User: What surface does this nanobody cover on its target, a predicted 3'-5' exonuclease PolB-like domain-containing protein from the Bacteroidota/Chlorobiota group?

Target: MELSDGSTVHYSSETTMLINFWKLLEQNRSLTLVSFNGRNFHAPWLMLRSAVLGIRPSRNLMEGTKFNYPNHIDLLDKLTFYQPSQQGATRRFNFDFYTKAFGIVSPKQAGVDGSMVGVLFSEGRLEDIAAYCLRDVAATWQLYEVWERLLR

Starting nanobody: QVQLQESGGGLVQAGSSLRLACAATGSISDPVKYGWYRQAPGKQRGMVAIIKLDGRKRYADSVKGRFTISRDNAKNTVYLQMNSLKPEDTATYYCHARTAAGGFFLLLVNKYWGQGTQVTVSS

A model of the two together, with the target as the first chain:
């Protein structure tokens, strides 16, 4: 998968990584995607970027409606009870807010955040991008476990 | 796809010991969490013990001090050592595993259950 071991794994082209991602989803139809706000960015980006590169997605990650969608748990939707504000609530109820509220180490605490990814890529700092992605996924896992145990 | 197969159940007298095993086959990646759960007739399935990849363990209050969960990563097997068994420990015992992987800032989660093994403790 992308960034599974950025220090020892082949730095595959974006095309190769996307093909392998869609193969994984095709081979594991029971997989549940978990994200924080991924339906607003990561999921549609994966669909559209794959199409730009001539790769057919094996699953419609945007299937369903805003309030009723299968095979994906978007924690922003769950933790805001489907009431995120475009202008106010997003500033207050972001990933950093929820991770801190539940005592989870935020991906941003290492001094790198998602806004820096483009700069880090242009500087060839792929290991910093991989480290950030791993922290993001680890924090998402912990937040998912809290939601599943206490709020589902 | 991962399949879980429990073994080691049976009929024993109170005060006896049993060791349950759960073998995982069809590996994709190491599960991030294994658990033993149990369900007596007419009851809801409840957590007995959990072990995480980092070795941290958690037990239900009713079994703490009597049961021990452990894992052998080389064999993809998790164990439940059950000592000082009581009639109230009578249940079907289920192995549970959860896998998680990251990709493109998404978490990919799978959950697996075994078919169960019966433990019956007579007084």
């Amino acid at each position: 998968m992308e960034l599974s071991d950025g220090s020892t794994v082949h730095y595959s082209s974006e095309t190769t990584m996307l093909i392998n991602f869609w193969k994984l989803l095709e081979q594991n139809r029971s997989l549940t995607l978990v994200s924080f706000n991924g339906r607003n960015f990561h999921a549609p980006w994966l669909m559209l970027r794959s199409a730009v590169l001539g790769i057919r997605p094996s699953r419609n990650l945007m299937e369903g409606t805003k309030f009723n969608y299968p095979n994906h748990i978007d924690l922003l939707d769950k933790l805001t009870f489907y009431q995120p504000s475009q202008q106010g609530a997003t500033r207050r109820f972001n990933f950093d807010f929820y991770t801190k509220a539940f005592g989870i180490v935020s991906p941003k605490q290492a001094g790198v955040d998602g806004s820096m990814v483009g700069v880090l890529f242009s500087e060839g700092r792929l290991e910093d991008i991989a480290a950030y992605c791993l922290r993001d996924v680890a924090a998402t896992w912990q937040l998912y476990e809290v939601w599943e145990r206490l709020l589902r | 796809q991962v399949q879980l197969q429990e073994s080691g159940g049976g009929l024993v007298q109170a005060g006896s010991s049993l060791r349950l095993a759960c073998a995982a086959t069809g590996s994709i990646s190491d599960p991030v969490k294994y658990g033993w759960y149990r369900q007596a007739p007419g009851k809801q399935r409840g957590m007995v013990a959990i072990i995480k990849l980092d070795g941290r363990k958690r037990y239900a209050d009713s079994v703490k001090g009597r049961f021990t969960i452990s894992r052998d990563n080389a064999k993809n097997t998790v164990y439940l050592q059950m000592n000082s068994l009581k009639p109230e420990d009578t249940a079907t015992y289920y192995c549970h595993a959860r896998t998680a992987a990251g990709g493109f800032f998404l978490l990919l989660v799978n959950k697996y259950w075994g078919q169960g093994t019966q433990v019956t403790v007579s007084s």

Advisor: It covers a largely hydrophobic patch formed by several helices and the edge of a strand, mainly using its CDR3 loop. Numbering runs sequentially along each chain, with no antibody scheme. Every structure and outcome here comes from computational prediction of the interface, not from measurement.

User: Is the nanobody a worse binder after G103→F in CDR3?

Advisor: No, it is predicted to bind better. Glycine only grazes target F21, whereas phenylalanine rests against target M17, F21 and L46. The binder's neighboring F104 gives up target L18, F21 and L46, so the new ring may cover this greasy patch from a better position. The mutation enters the running best.

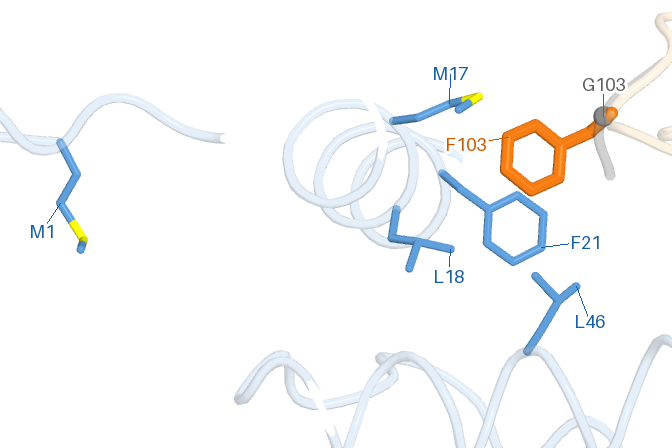
G103→F near target M17, F21 and L46, with the old residue gray, the new one orange and the target's residues blue. The close-ups each come from a single predicted structure, whose polar contacts are dashed; the description keeps to bonds found in a majority of the models.

User: Does V109→K in CDR3 improve binding, or is it a liability?

Advisor: It's a predicted liability here, so valine stays. Both residues form a backbone hydrogen bond with target T32, and lysine adds packing against target V34 and Y144. However, binder L107 loses target T140, which may offset that gain.

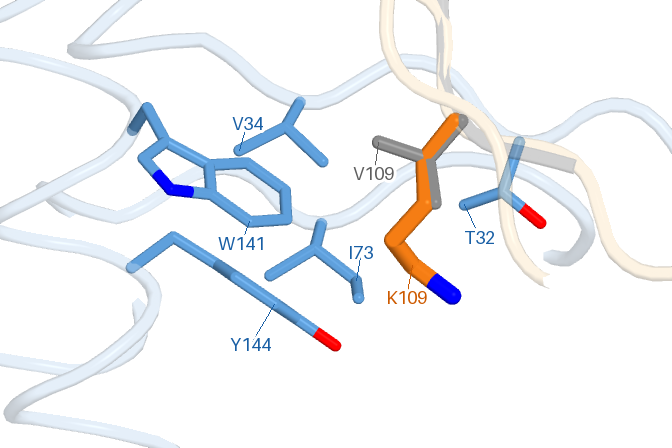
V109→K beside target T32, V34 and Y144.

User: Do F103→M and F105→L in CDR3 weaken or strengthen the association?

Advisor: Neither, as modelled, and they aren't kept. Methionine retains only target F21, while leucine keeps target C133 and D136 but loses H42 and Y132. Binder F104 regains target L18, F21 and L46, perhaps compensating.

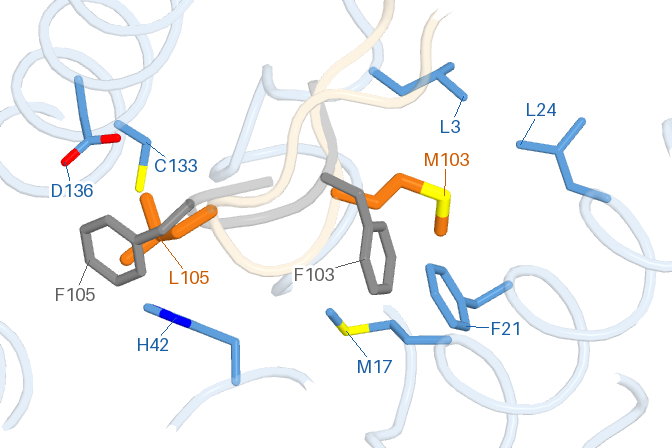
F103→M and F105→L with target M17, F21, H42, C133 and D136.

User: Tighter or looser after V32→L in CDR1, with F104→I and N110→Y in CDR3?

Advisor: Looser, by prediction, so all are dropped. In the running best, V32 touches target W141, F104 touches target M17, and N110 hydrogen-bonds to target N28 and the L31 backbone. The variant can't be placed reliably, so its contacts offer no explanation.

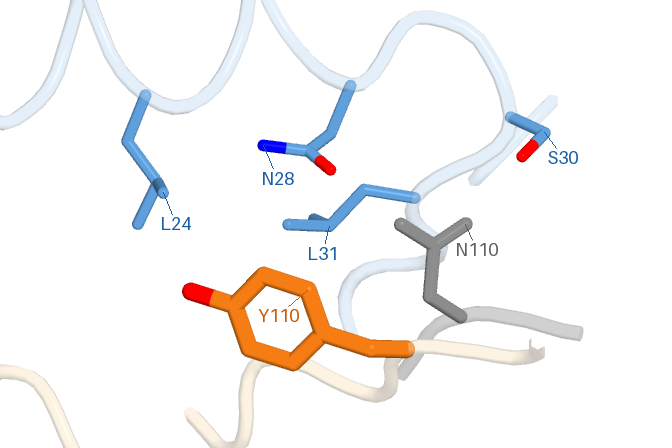
N110→Y near target N28, S30 and L31.

User: Would L107→Y in CDR3 leave binding unaffected?

Advisor: No, predicted binding drops sharply, and leucine stays. It sits among target V34, V137, T140 and W141, with a backbone hydrogen bond to V34. The tyrosine variant has no dependable placement; its large, polar-tipped ring plausibly doesn't fit this pocket.

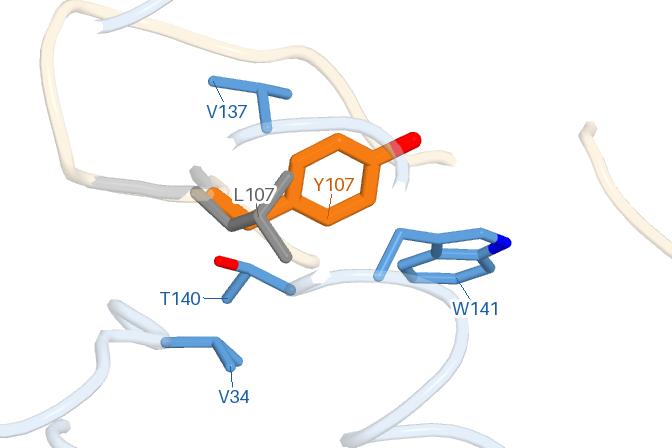
L107→Y among target V34, V137, T140 and W141.

User: With L107→I and K111→E in CDR3, is it a worse binder than the running best?

Advisor: No, it is computed to bind better, and both carry forward. Isoleucine preserves leucine's pocket contacts and backbone bond. Glutamate makes no steady contact, but replaces a positive charge close to target R152. Relieved repulsion or a better pocket fit could be responsible; this trial doesn't separate them.

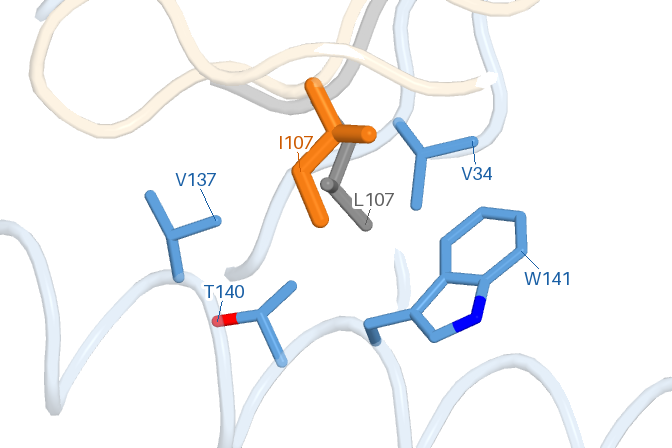
L107→I among target V34, V137, T140 and W141.

User: Are F104→G, V109→K and N110→Q together an improvement or a liability?

Advisor: A predicted improvement, giving the new running best. Glycine leaves target M17 and just brushes C133 and V137. Lysine keeps valine's contacts and adds packing against target T32 and Y144, while glutamine adds a hydrogen bond to target N28. No single mutation can take the credit. Since V109→K alone fares worse in the earlier design, its value may depend on its neighbors.

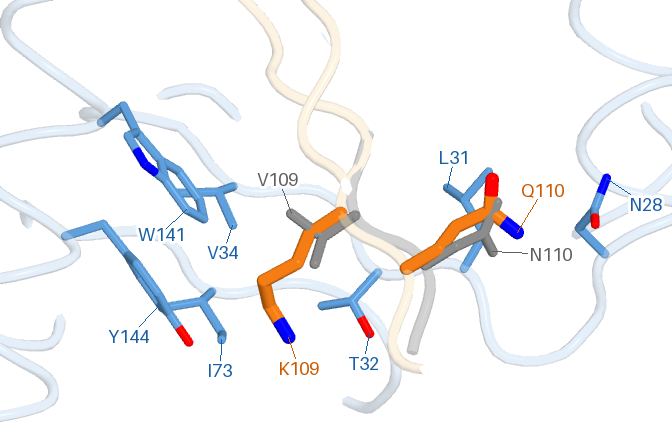
V109→K and N110→Q with target N28, L31, T32, W141 and Y144.

User: Does combining I107→F, L108→Y and K109→E in CDR3 weaken or strengthen the association?

Advisor: It greatly weakens the modelled association and is discarded. Phenylalanine loses target V137 and T140, tyrosine loses target F21, and glutamate trades packing against target V34 and W141 for contacts including a salt bridge to R152. The binder shifts, and its V32 and R98 leave target W141. The new polar contacts apparently can't repay the lost packing.

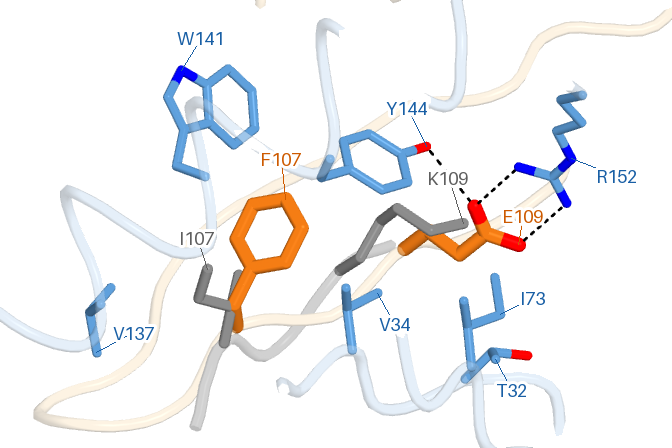
I107→F and K109→E with target V34, W141, Y144 and R152.

User: Tighter or looser after D54→S in CDR2?

Advisor: Neither, really, in the prediction. Neither residue holds a steady contact with the target, which probably explains the indifference. Aspartate stays.

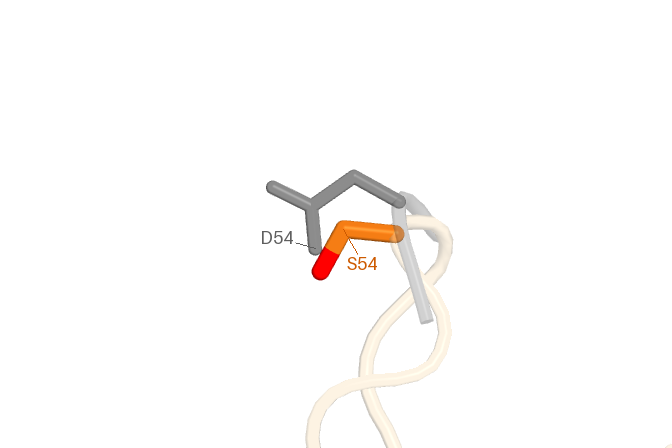
D54→S, with no target residue near enough to draw.

User: Is binding unaffected by the CDR3 mutations F103→I, L106→R and K109→S?

Advisor: No, it is expected to fall steeply, so none is kept. Beforehand, F103 covers the patch around target F21, L106 leans on target H42, and K109 lies along target V34, W141 and Y144. No trustworthy arrangement emerges afterward. Reduced packing or a buried arginine could be at fault, but both are guesses.

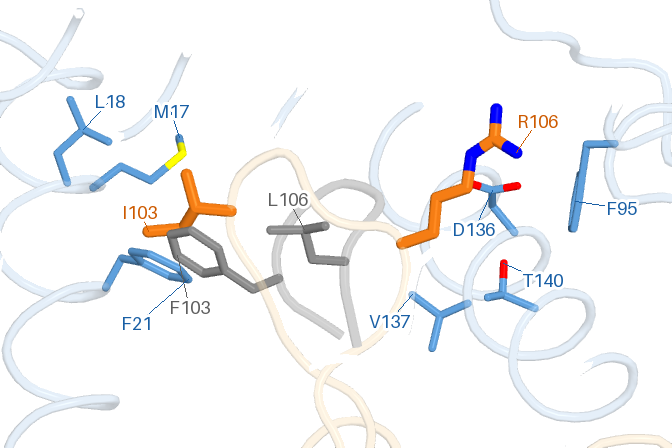
F103→I and L106→R with target M17, F21, D136 and V137.

User: Do L106→N and Q110→F make a worse binder than the running best?

Advisor: Yes, far worse by prediction, and both are dropped. Asparagine merely skims target H42 and its surroundings, where leucine packs. Phenylalanine still touches target N28 and L31 but loses the hydrogen bond to N28. Either polarity swap could be the mismatch.

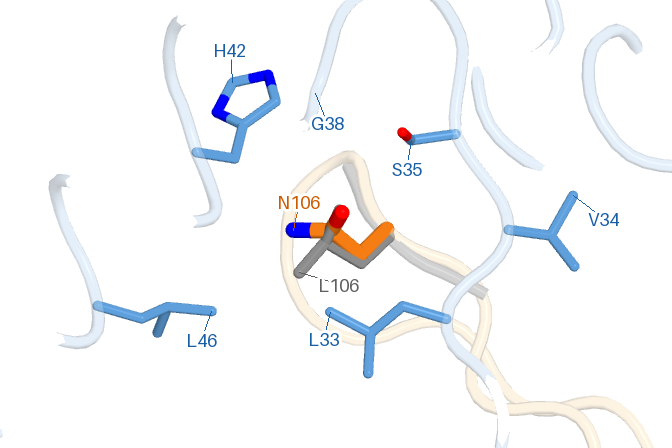
L106→N near target L33, S35, H42 and L46.

User: Does K109→I improve binding, or is it a liability?

Advisor: It's a computed liability, so lysine stays. Isoleucine keeps the backbone bond to target T32 and the contacts with V34, W141 and Y144, but no longer packs against T32. Binder R98 also loses target W141 and sits near the like-charged target R152. Lysine's long, flexible chain may suit this version of the loop better.

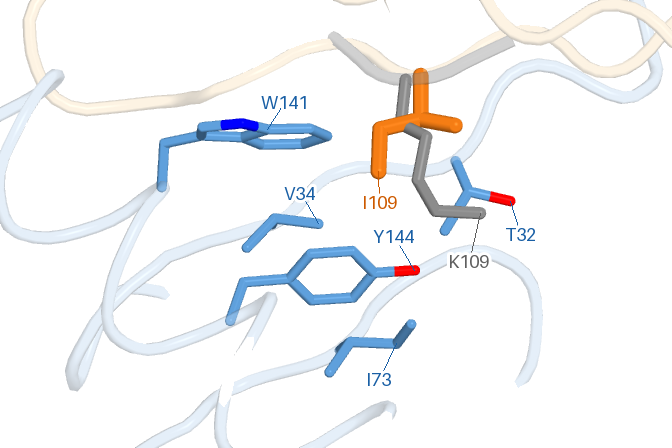
K109→I beside target T32, V34, W141 and Y144.

User: Do F103→V, I107→F and K109→N weaken or strengthen the association?

Advisor: They are predicted to weaken it severely and aren't adopted. The original residues engage the target's F21 patch, V137 pocket and T32 strand edge, respectively. The variant's position is too uncertain to show which contacts survive.

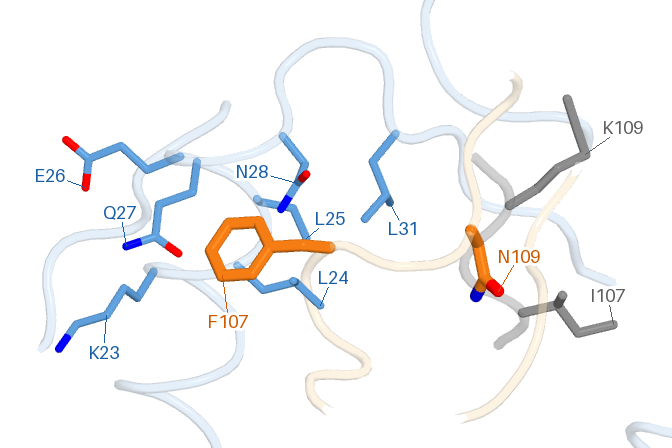
I107→F and K109→N, overlaid on the earlier design's pose, with target L24, Q27, N28 and L31.

User: Tighter or looser after F105→G with K109→I?

Advisor: Looser, as modelled, leaving the running best unchanged. The ring's packing against target H42, Y132, C133 and D136 gives way to glancing contacts, and binder F103 loses target L46. Isoleucine again loses packing against target T32. Because K109→I is unfavorable alone, glycine's share is unclear.

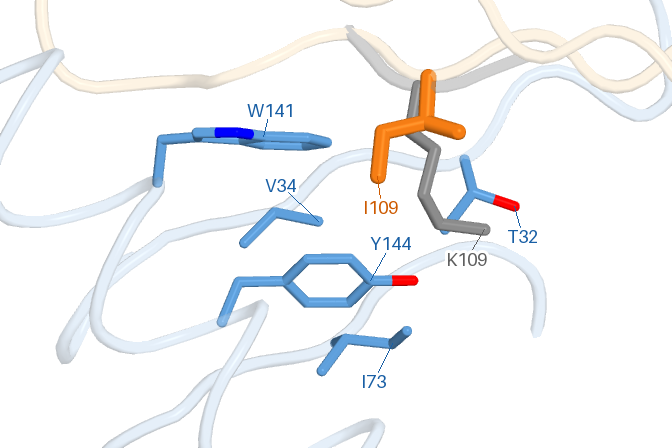
K109→I with target T32, V34, I73 and Y144.

User: Would R58→Y in CDR2 leave binding unaffected?

Advisor: Yes, predicted binding is essentially unchanged. Neither side chain engages the target consistently, and arginine stays.

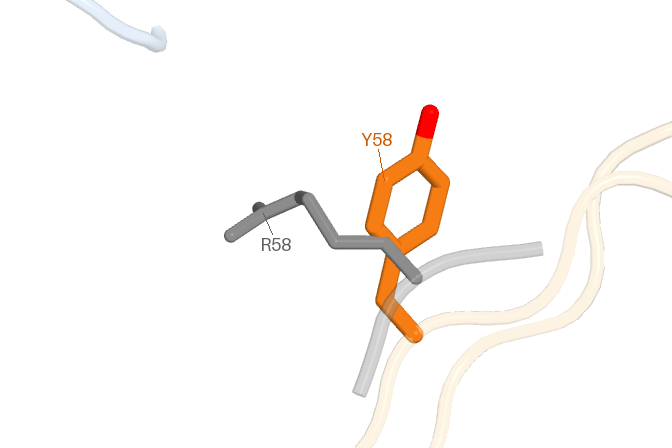
R58→Y, with no target residue within drawing range.

User: Is the nanobody a worse binder after L106→F?

Advisor: No, it is expected to bind about the same, so leucine stays. The ring reaches beyond target H42 to L33, S35, G38, A43, L46 and H72. Meanwhile, binder F105 exchanges target Y132, C133 and D136 for S35, F36 and G38, so gains and losses may cancel.

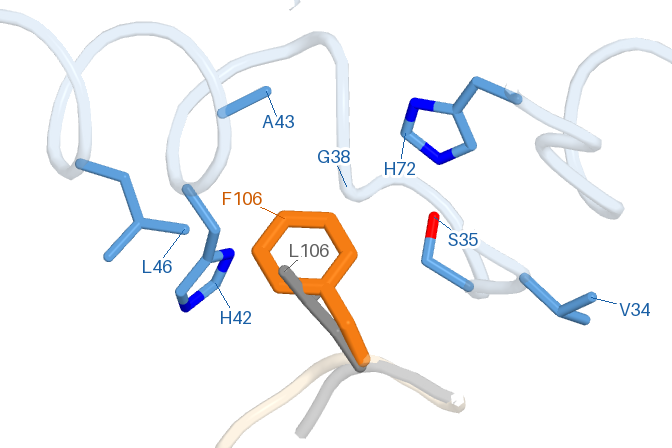
L106→F among target S35, G38, H42, L46 and H72.

User: Which design is best overall?

Advisor: The one carrying G103→F, F104→G, L107→I, V109→K, N110→Q and K111→E. It is predicted to bind far better than the start, with moderate confidence in the modelled interface.

Final nanobody: QVQLQESGGGLVQAGSSLRLACAATGSISDPVKYGWYRQAPGKQRGMVAIIKLDGRKRYADSVKGRFTISRDNAKNTVYLQMNSLKPEDTATYYCHARTAAGFGFLILKQEYWGQGTQVTVSS

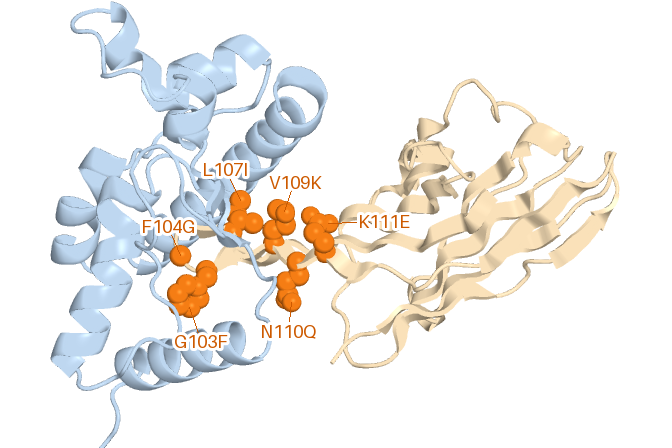
The final complex, with the target pale blue, the binder pale orange and side chains that differ from the start as orange spheres.

User: What does this target want from a binder?

Advisor: The predictions favor a CDR3 that pairs its backbone with target T32 and V34 while laying hydrophobic side chains against the helices. On the binder, that means phenylalanine at 103 for the target's F21 patch, an aliphatic residue such as isoleucine at 107, and nonpolar residues at 105, 106 and 108. Binder V32, R98 and A100 cover target W141, while binder K52 and R98 form salt bridges with target E145 and E148, respectively.

The predictions also favor binder G104, K109 and a hydrogen-bonding Q110 as a set, and E111 alongside I107. They disfavor aromatic rings at 107 and, on evidence from combined mutations only, polar or charged residues at 106. The mutations at binder 54 and 58 offer no predicted gain, and extra contacts need not help when they displace a neighbor's.